The site on this bacterial DUF1232 domain-containing protein posed a problem of mixed chemistry. Its helices and loops set many glutamates beside nonpolar side chains, so an antibody Fv had to cover greasy surface without stranding charged groups away from water. All structures and binding outcomes here were computed, and none came from an assay.

Target sequence: MFMIFGFKRRKHPLPKFPPAIAPMFRQLCEALPEENIDEYKKEVEAALAAVREEAANNDRINLPLAEKLAERCMHLLSIYPELSEDKRALAIGAIRYFVVEEDPMSESKFAAGFDDDVKVMNHVLEELGLEDQYIELY

Starting Fv: VH: EVQLVESGGGLVQPGGSLRLSCAASGFTISSYGMHWVRQAPGKGLEWVASISLRSGNIYYADSVKGRFTISADTSKNTAYLQMNSLRAEDTAVYYCARGTPLLLERAADYWGQGTLVTVSS VL: DIQMTQSPSSLSASVGDRVTITCRASQSIGSYLAWYQQKPGKAPKLLIYSASILASGVPSRFSGSRSGTDFTLTISSLQPEDFATYYCQQYPRRSQWTFGQGTKVEIK

Computed backbone of the complex, before any changes:
Amino acid sequence: MFMIFGFKRRKHPLPKFPPAIAPMFRQLCEALPEENIDEYKKEVEAALAAVREEAANNDRINLPLAEKLAERCMHLLSIYPELSEDKRALAIGAIRYFVVEEDPMSESKFAAGFDDDVKVMNHVLEELGLEDQYIELY
Amino acid sequence: EVQLVESGGGLVQPGGSLRLSCAASGFTISSYGMHWVRQAPGKGLEWVASISLRSGNIYYADSVKGRFTISADTSKNTAYLQMNSLRAEDTAVYYCARGTPLLLERAADYWGQGTLVTVSS
Amino acid sequence: DIQMTQSPSSLSASVGDRVTITCRASQSIGSYLAWYQQKPGKAPKLLIYSASILASGVPSRFSGSRSGTDFTLTISSLQPEDFATYYCQQYPRRSQWTFGQGTKVEIK
Repeated sequence: MFMIFGFKRRKHPLPKFPPAIAPMFRQLCEALPEENIDEYKKEVEAALAAVREEAANNDRINLPLAEKLAERCMHLLSIYPELSEDKRALAIGAIRYFVVEEDPMSESKFAAGFDDDVKVMNHVLEELGLEDQYIELY
Repeated sequence: EVQLVESGGGLVQPGGSLRLSCAASGFTISSYGMHWVRQAPGKGLEWVASISLRSGNIYYADSVKGRFTISADTSKNTAYLQMNSLRAEDTAVYYCARGTPLLLERAADYWGQGTLVTVSS
Repeated sequence: DIQMTQSPSSLSASVGDRVTITCRASQSIGSYLAWYQQKPGKAPKLLIYSASILASGVPSRFSGSRSGTDFTLTISSLQPEDFATYYCQQYPRRSQWTFGQGTKVEIK
């Protein structure tokens, strides 16, 4: 196995979400220092607060789903010190995917509500052996 | 204690070259983004270049592309800015800065004292 | 290119005043905005990141907010040590950083 910057080379693609988002998700997968977990939690809270503010003016926003996603982000952060470096990178990838706002220069890759966020989160939960915490889309 | 110390500034003629160093202590630069930001006398802040040592990605401001090269030596815990084809408008105090260790680590939480580069004939 | 327009360019205020500095992005940047304080002859200091999150060790009299593309730094009760120039800075996903032109705050 060939290690590059602590990110383990995967043999198989990410099979549980659209192939189109896998390259972008992989770019988000970077293990971050565990001593800053409290700051990461504040960033998740700020992202959820932004969604709540937007939902007050737009009833098409699925706030209950965003709240479930934020709860799972907080759970991943609560177990973060126990994770190996490659699993930390996956957890950060899922959390970054939730907190990243739409980039006006990169139209539509974050436009599809929270369905893609759920697919990414569920993939990471499966990789971590946390299938009992899947978020139901239906 | 996190510290960043820039060095290598000085007086140089137009068309000349200069290499700036940013020696880091209190953290390992391999886990962070490292950035150069400059400030011309009496002017505001201008971003110059960034390197993400974990991803290897490198970015430059349009005003310096092709002339400046950012690099790092993790064994010396030091970032560098090689400046070639210098112009009078490159005259500034050059700061190095560490990217915040955050989910969205696109701000700088620690800055060096700066080193002055003067490009004048 | 995304431009950041700060206002005012300078202001004078008394100790205890509420001070508000505004930064407007030329297009949507989400919450990808930071505020810095710079005192004469010193390096900038991070005050606020992600539009509203107070950096470690920064006094609670500082706060940040966002309304669309308008961002606000507020000092609830100005102190003598707050004499400085303040910069906003956006950081989009593509890693081009843009600073506002700065706001100089002078204590009367």

Numbering ran sequentially along each chain, and binder residues are marked VH or VL. At the start, VH CDR-H3 lay against the target helices bearing Y40, E43 and I92 to V100, while VH R54 formed a salt bridge with target E85. Each step was made on the baseline, the best design up to then.

## Step 1: VL S50L

VL S50, in CDR-L2, only grazed target E43. Introducing S50L kept predicted affinity about the same, and the baseline stood. The leucine rested against E43, while VL Y32 lost its hydrogen bond to the target E101 backbone. The gain and loss may have cancelled.

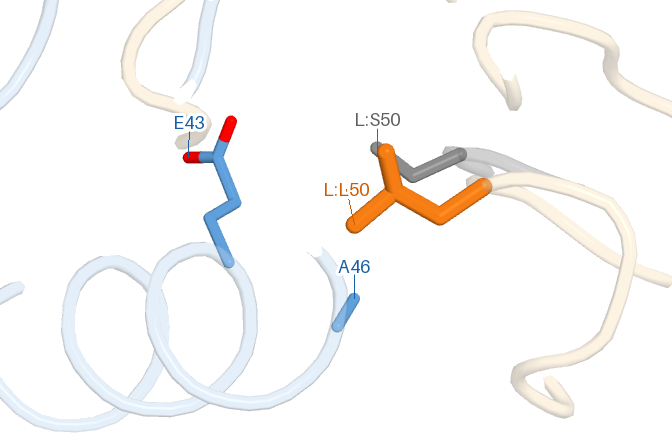
VL S50L beside target E43 and A46, with the old side chain gray, the new one orange and target residues blue. The close-ups each come from a single predicted structure, whose polar contacts are dashed; a bond that most other predictions lack is treated as absent in the text.

## Step 2: VL Y32F

VL Y32, in CDR-L1, lay against target E101 and hydrogen-bonded to its backbone. The model suggested that Y32F left affinity roughly where it was, so the baseline stayed. Phenylalanine, lacking the hydroxyl, made no lasting contact, which implied that the tyrosine's interactions contributed little.

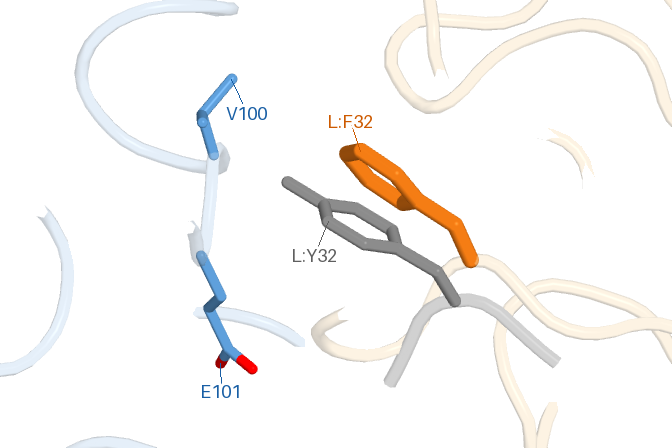
VL Y32F with target V100 and E101.

## Step 3: VL Y49F

Framework residue VL Y49 brushed target E39 and E43. For this binder, Y49F was predicted to hinder binding and was dropped. The variant could not be placed reliably. The hydroxyl may have suited these acidic neighbours, though such faint contacts did not explain the loss.

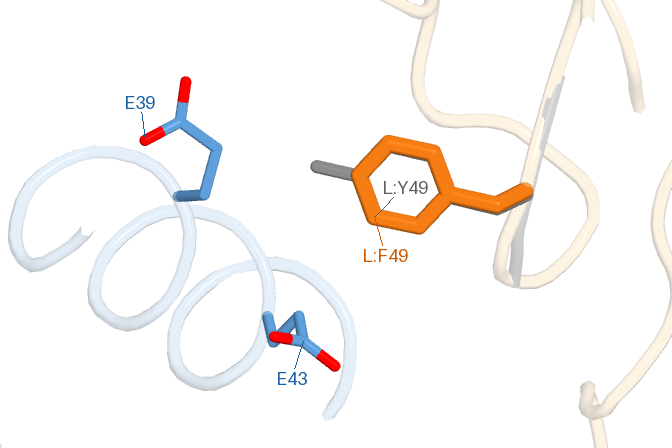
VL Y49F overlaid on the baseline pose, near target E39 and E43.

## Step 4: VH L102K

VH L102, in CDR-H3, leaned on target E39. Introducing L102K lowered predicted affinity, and leucine stayed. No trustworthy complex emerged. Although lysine offered an opposite charge, leucine's branched hydrocarbon probably fitted better, and a partly buried amine would have been costly to strip of water.

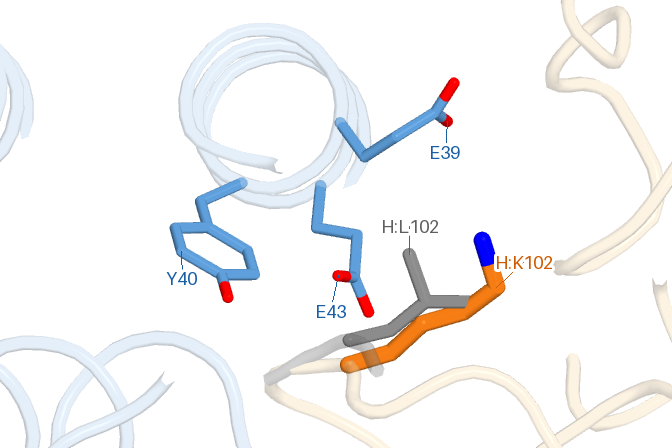
VH L102K with target E39, Y40 and E43.

## Step 5: VL Y49K

Y49K replaced the VL tyrosine at the edge of target E39 and E43. The model suggested that affinity remained about level, and the baseline was unchanged. Lysine only skimmed E39, forming no salt bridge. Since lysine was tolerated and phenylalanine was not, a polar tip may have mattered more here than a ring.

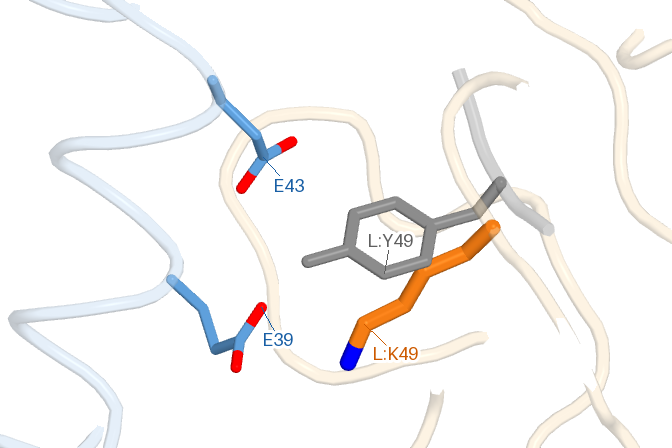
VL Y49K with target E39 and E43.

## Step 6: VH E105H

VH E105, in CDR-H3, sat near the like charge of target E30. For this binder, E105H hindered predicted binding and was set aside. Its placement on the target was uncertain. Removing the charge was evidently not enough, perhaps because the imidazole ring fitted poorly.

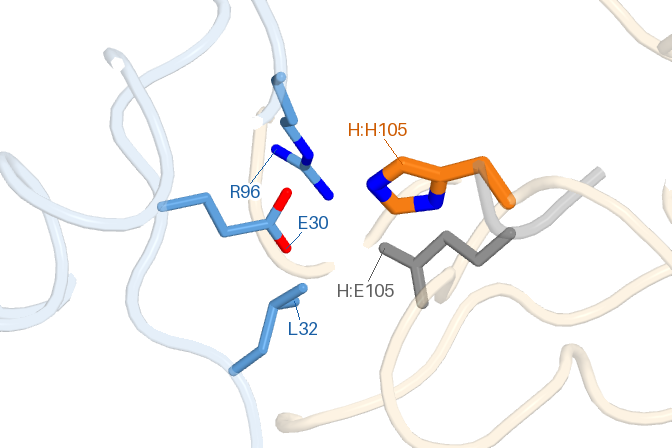
VH E105H overlaid on the baseline pose, near target E30, L32 and R96.

## Step 7: VH G33I/E105S

VH G33, in CDR-H1, had no regular partner on the target, and VH E105 still faced E30. Introducing G33I/E105S raised predicted affinity greatly, making this the new baseline.

VH I33 stayed off the target, while the VH S105 backbone hydrogen-bonded to target E43. VH P101 gained contact with target L32, and VH L102 with N36, although VL Y32 lost its bond to the E101 backbone. A small neutral residue may have eased repulsion and let CDR-H3 settle, or isoleucine may have braced the loops. Neither swap was tested alone.

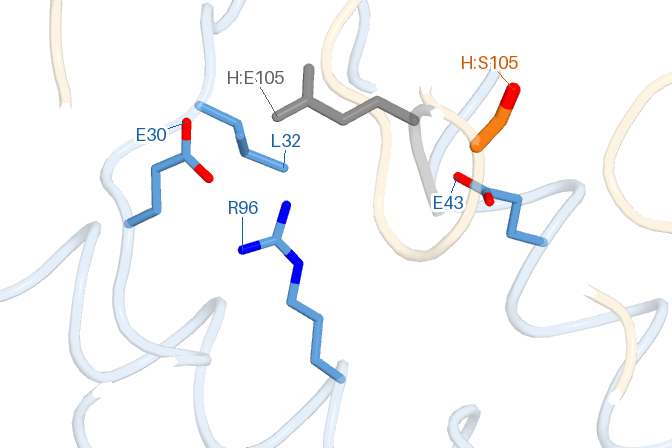
VH E105S with target E30, L32, E43 and R96.

## Step 8: VH L103F/VL Y32L

VH L103, in CDR-H3, nestled among target Y40, E43, I92, I95, R96 and V99, with backbone hydrogen bonds to E43 and R96. VL Y32 now touched target E102. The model suggested that L103F/Y32L left affinity far lower, and the pair was discarded. No dependable pose was found. Phenylalanine may have crowded the pocket, but the VL swap could also have contributed.

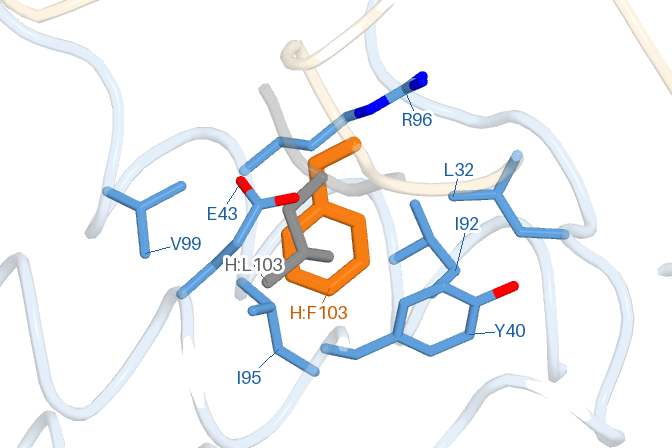
VH L103F among target L32, Y40, E43, I92, I95, R96 and V99.

## Step 9: VH M34I

VH M34, in CDR-H1, did not engage the target. For this binder, M34I was predicted to help binding and joined the baseline. Isoleucine made no contact either, but nearby VH Y32 gained a hydrogen bond to target N36. This position usually points into the antibody core, so a stiffer, β-branched residue may have repositioned the loop from beneath.

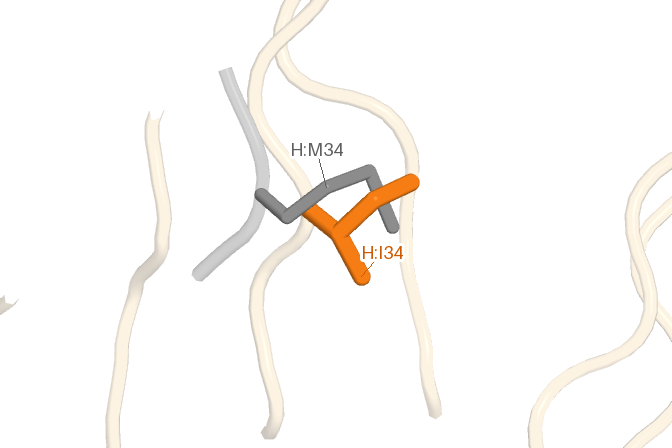
VH M34I, with no target residue close enough to draw.

## Step 10: VH L103W/VL I29V

VH L103 occupied the pocket around target Y40, I92 and I95, whereas VL I29, in CDR-L1, had no persistent target contact. Introducing L103W/I29V sharply lowered predicted affinity, and neither swap was kept. The complex could not be modelled with confidence. A second aromatic at this position strengthened the suspicion of a size limit, though again a partner swap clouded the cause.

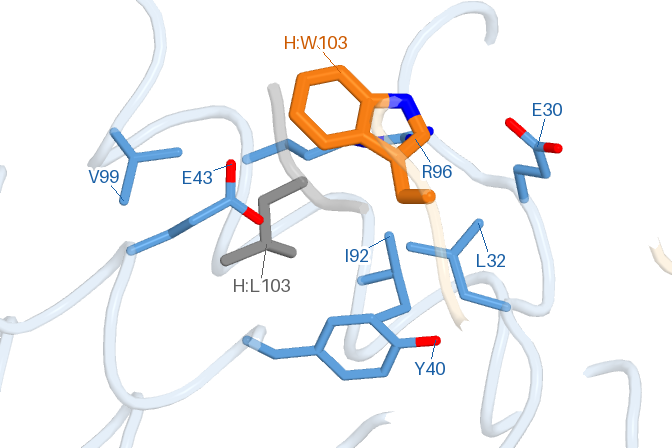
VH L103W overlaid on the baseline pose, near target Y40, E43, I92, R96 and V99.

## Step 11: VH A108L

VH A108, near the base of CDR-H3, lay clear of the target. The model suggested that A108L left affinity lower, so alanine remained. Leucine reached nothing on the target, and VL S50 lost a hydrogen bond it had been making to E43. The extra bulk may have disturbed how the loop sat against VL.

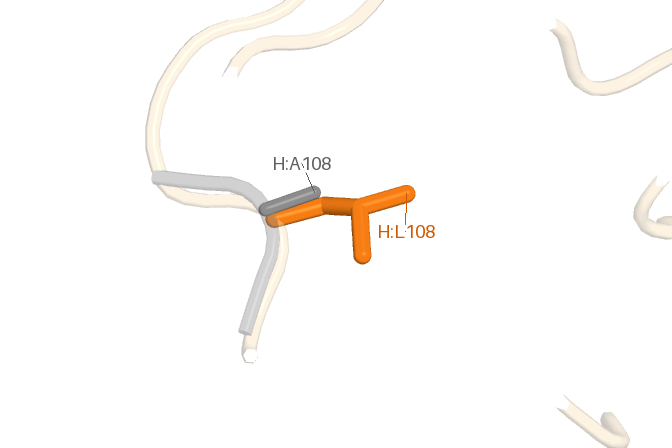
VH A108L, with no target residue within drawing range.

## Step 12: VH R54K/L104V

VH R54, in CDR-H2, lay along target E30 and paired with E85. VH L104, in CDR-H3, covered target V99 and V100, its backbone bonded to E43. For this binder, R54K/L104V was predicted to hinder binding severely, and the baseline held.

Lysine lost the salt bridge and merely brushed target A31. Valine kept leucine's partners, but the pose shifted, breaking hydrogen bonds from VH Y32 to target E35 and N36, and from VL Y49 to E39. Both residues were shorter than the originals, so lost reach was a plausible cause.

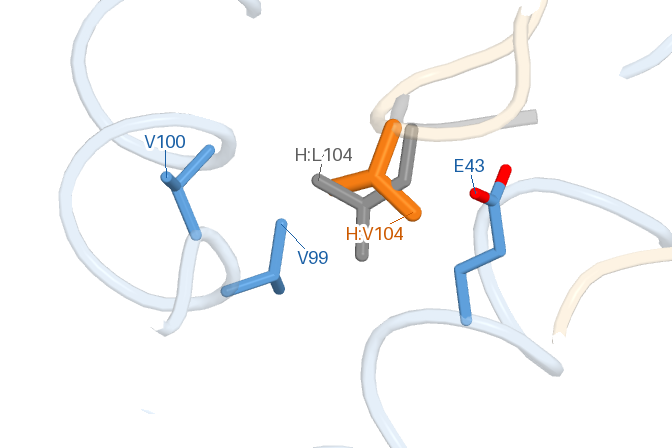
VH L104V with target E43, V99 and V100.

## Step 13: VH L104V/VL P92A

VH L104 had its backbone bond to target E43 and its side chain on V99 and V100, while VL P92, in CDR-L3, made no sustained contact. Introducing L104V/P92A lowered predicted affinity by a wide margin, and the pair was not retained.

The Fv adopted a different pose. Valine met target E43, A46 and V99 without the backbone bond, and alanine touched target M105. Losing proline's rigidity may have loosened CDR-L3 while valine weakened the hold of CDR-H3.

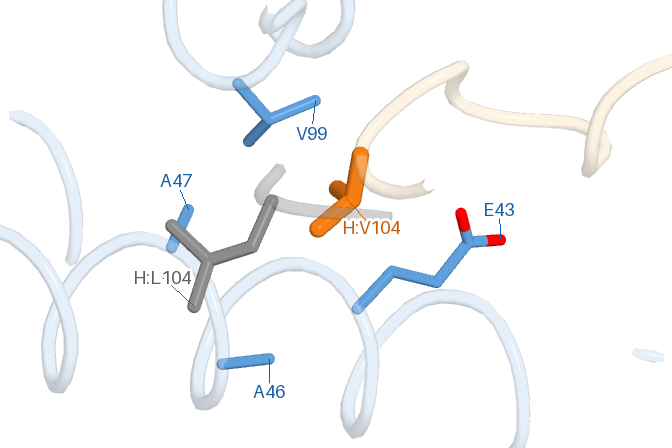
VH L104V with target E43, A46, A47 and V99, the baseline binder overlaid on the variant's pose.

## Step 14: VH R54K/S105E

VH R54 contacted target E30 and E85, and the VH S105 backbone bonded to E43. The model suggested that R54K/S105E left affinity much lower, so the baseline was kept. No convincing bound arrangement resulted. The pair probably weakened a salt bridge while returning an acid to the vicinity of E30, but their separate costs were unknown.

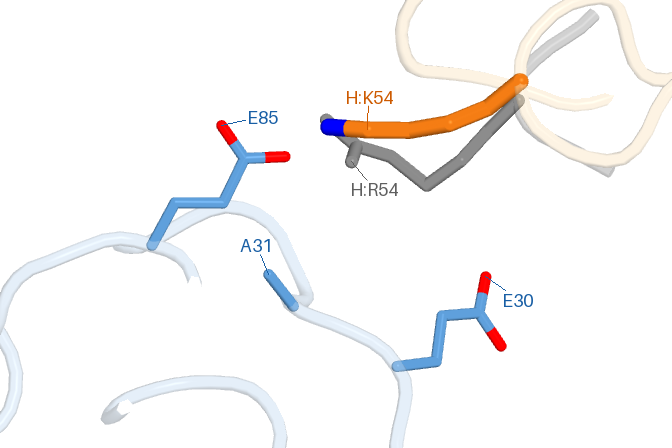
VH R54K overlaid on the baseline pose, near target E30, A31 and E85.

## Step 15: VH L104V

This step changed only VH L104, the partner of target E43, V99 and V100. For this binder, L104V hindered predicted binding and was dropped. The local contacts survived, but the pose moved and VH Y32 lost its bonds to target E35 and N36. Leucine's length seemed to set the Fv's spacing from the target. The loss was smaller than in steps 12 and 13, suggesting that VH R54K and VL P92A had each added harm.

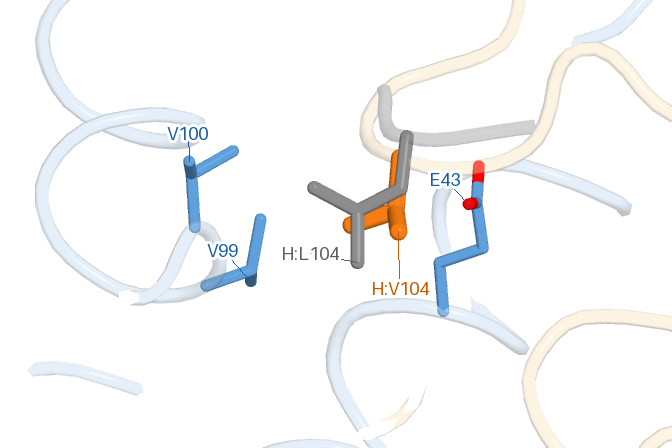
The single swap VH L104V with target E43, V99 and V100.

## Step 16: VL S31L/R94S

VL S31, in CDR-L1, by now only skimmed target E101, and VL R94, in CDR-L3, had no stable target partner. Introducing S31L/R94S raised predicted affinity, and both entered the baseline.

VL L31 settled against target A46 and A47, while VL S94 stayed out of contact. VH L104 gained packing against target E43. In exchange, VH L103 left V99, and the bonds from VH Y32 to N36 and VL Y49 to E39 disappeared. Covering the alanine patch with hydrocarbon was a plausible benefit, although the swaps were not separated.

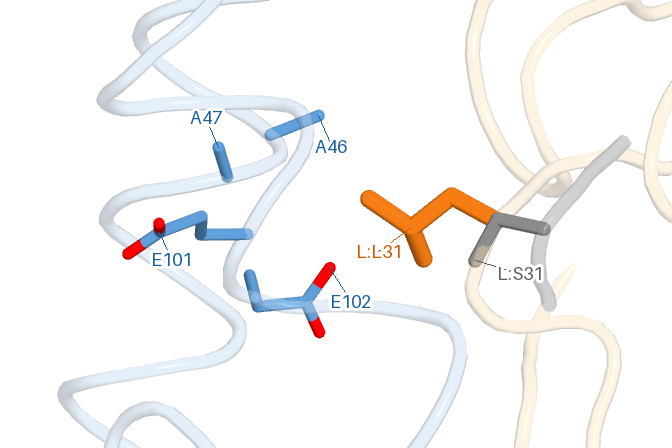
VL S31L with target A46, A47, E101 and E102.

## Step 17: VH L104V/VL S50L

VH L104 lay against target E43, V99 and V100, and VL S50 now touched E43 and hydrogen-bonded to it. The model suggested that L104V/S50L left affinity far lower, and the baseline stood. The variant had no reliable placement. Valine had already been costly alone. S50L, neutral in step 1, now removed a hydroxyl that was in use, which may have deepened the loss.

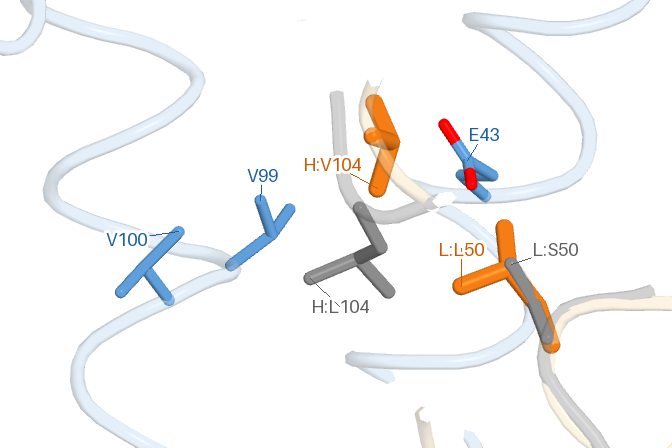
VH L104V/VL S50L overlaid on the baseline pose, near target E43, V99 and V100.

## What the predictions favored

The best design came from step 16 and carried VH G33I/M34I/E105S and VL S31L/R94S. Its interface was modelled with confidence, and its predicted binding was far better than the starting design's.

Final Fv: VH: EVQLVESGGGLVQPGGSLRLSCAASGFTISSYIIHWVRQAPGKGLEWVASISLRSGNIYYADSVKGRFTISADTSKNTAYLQMNSLRAEDTAVYYCARGTPLLLSRAADYWGQGTLVTVSS VL: DIQMTQSPSSLSASVGDRVTITCRASQSIGLYLAWYQQKPGKAPKLLIYSASILASGVPSRFSGSRSGTDFTLTISSLQPEDFATYYCQQYPRSSQWTFGQGTKVEIK

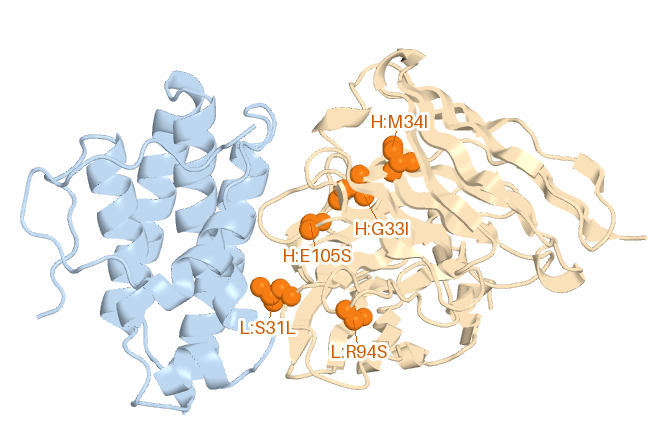
The final complex, with the target pale blue, the binder pale orange and side chains that differ from the start as orange spheres.

The predictions favored leucines at the centre of CDR-H3: VH L102 along target N36, E39 and Y40, VH L103 in the pocket by Y40, I92 and I95, and VH L104 over V99 and V100. Target E43 was the polar hub, bonding to the backbone of VH L103, L104 and S105 and to VL S50, while target R96 also bonded to the loop's backbone.

Around that core, the favored design had arginine at VH 54 for target E85, a small neutral residue at VH 105, a polar tip at VL 49 and leucine at VL 31 over target A46 and A47. Away from the target, isoleucine suited VH 34 and alanine suited VH 108.

The predictions argued against lysine at VH 102, histidine at VH 105, valine at VH 104, phenylalanine at VL 49 and added bulk at VH 108. On the weaker evidence of paired swaps, they also disfavored aromatics at VH 103, lysine at VH 54, an acid at VH 105 and loss of VL P92. Despite the target's acidity, the modelled gains came with close-fitting neutral side chains, and none came from added positive charge.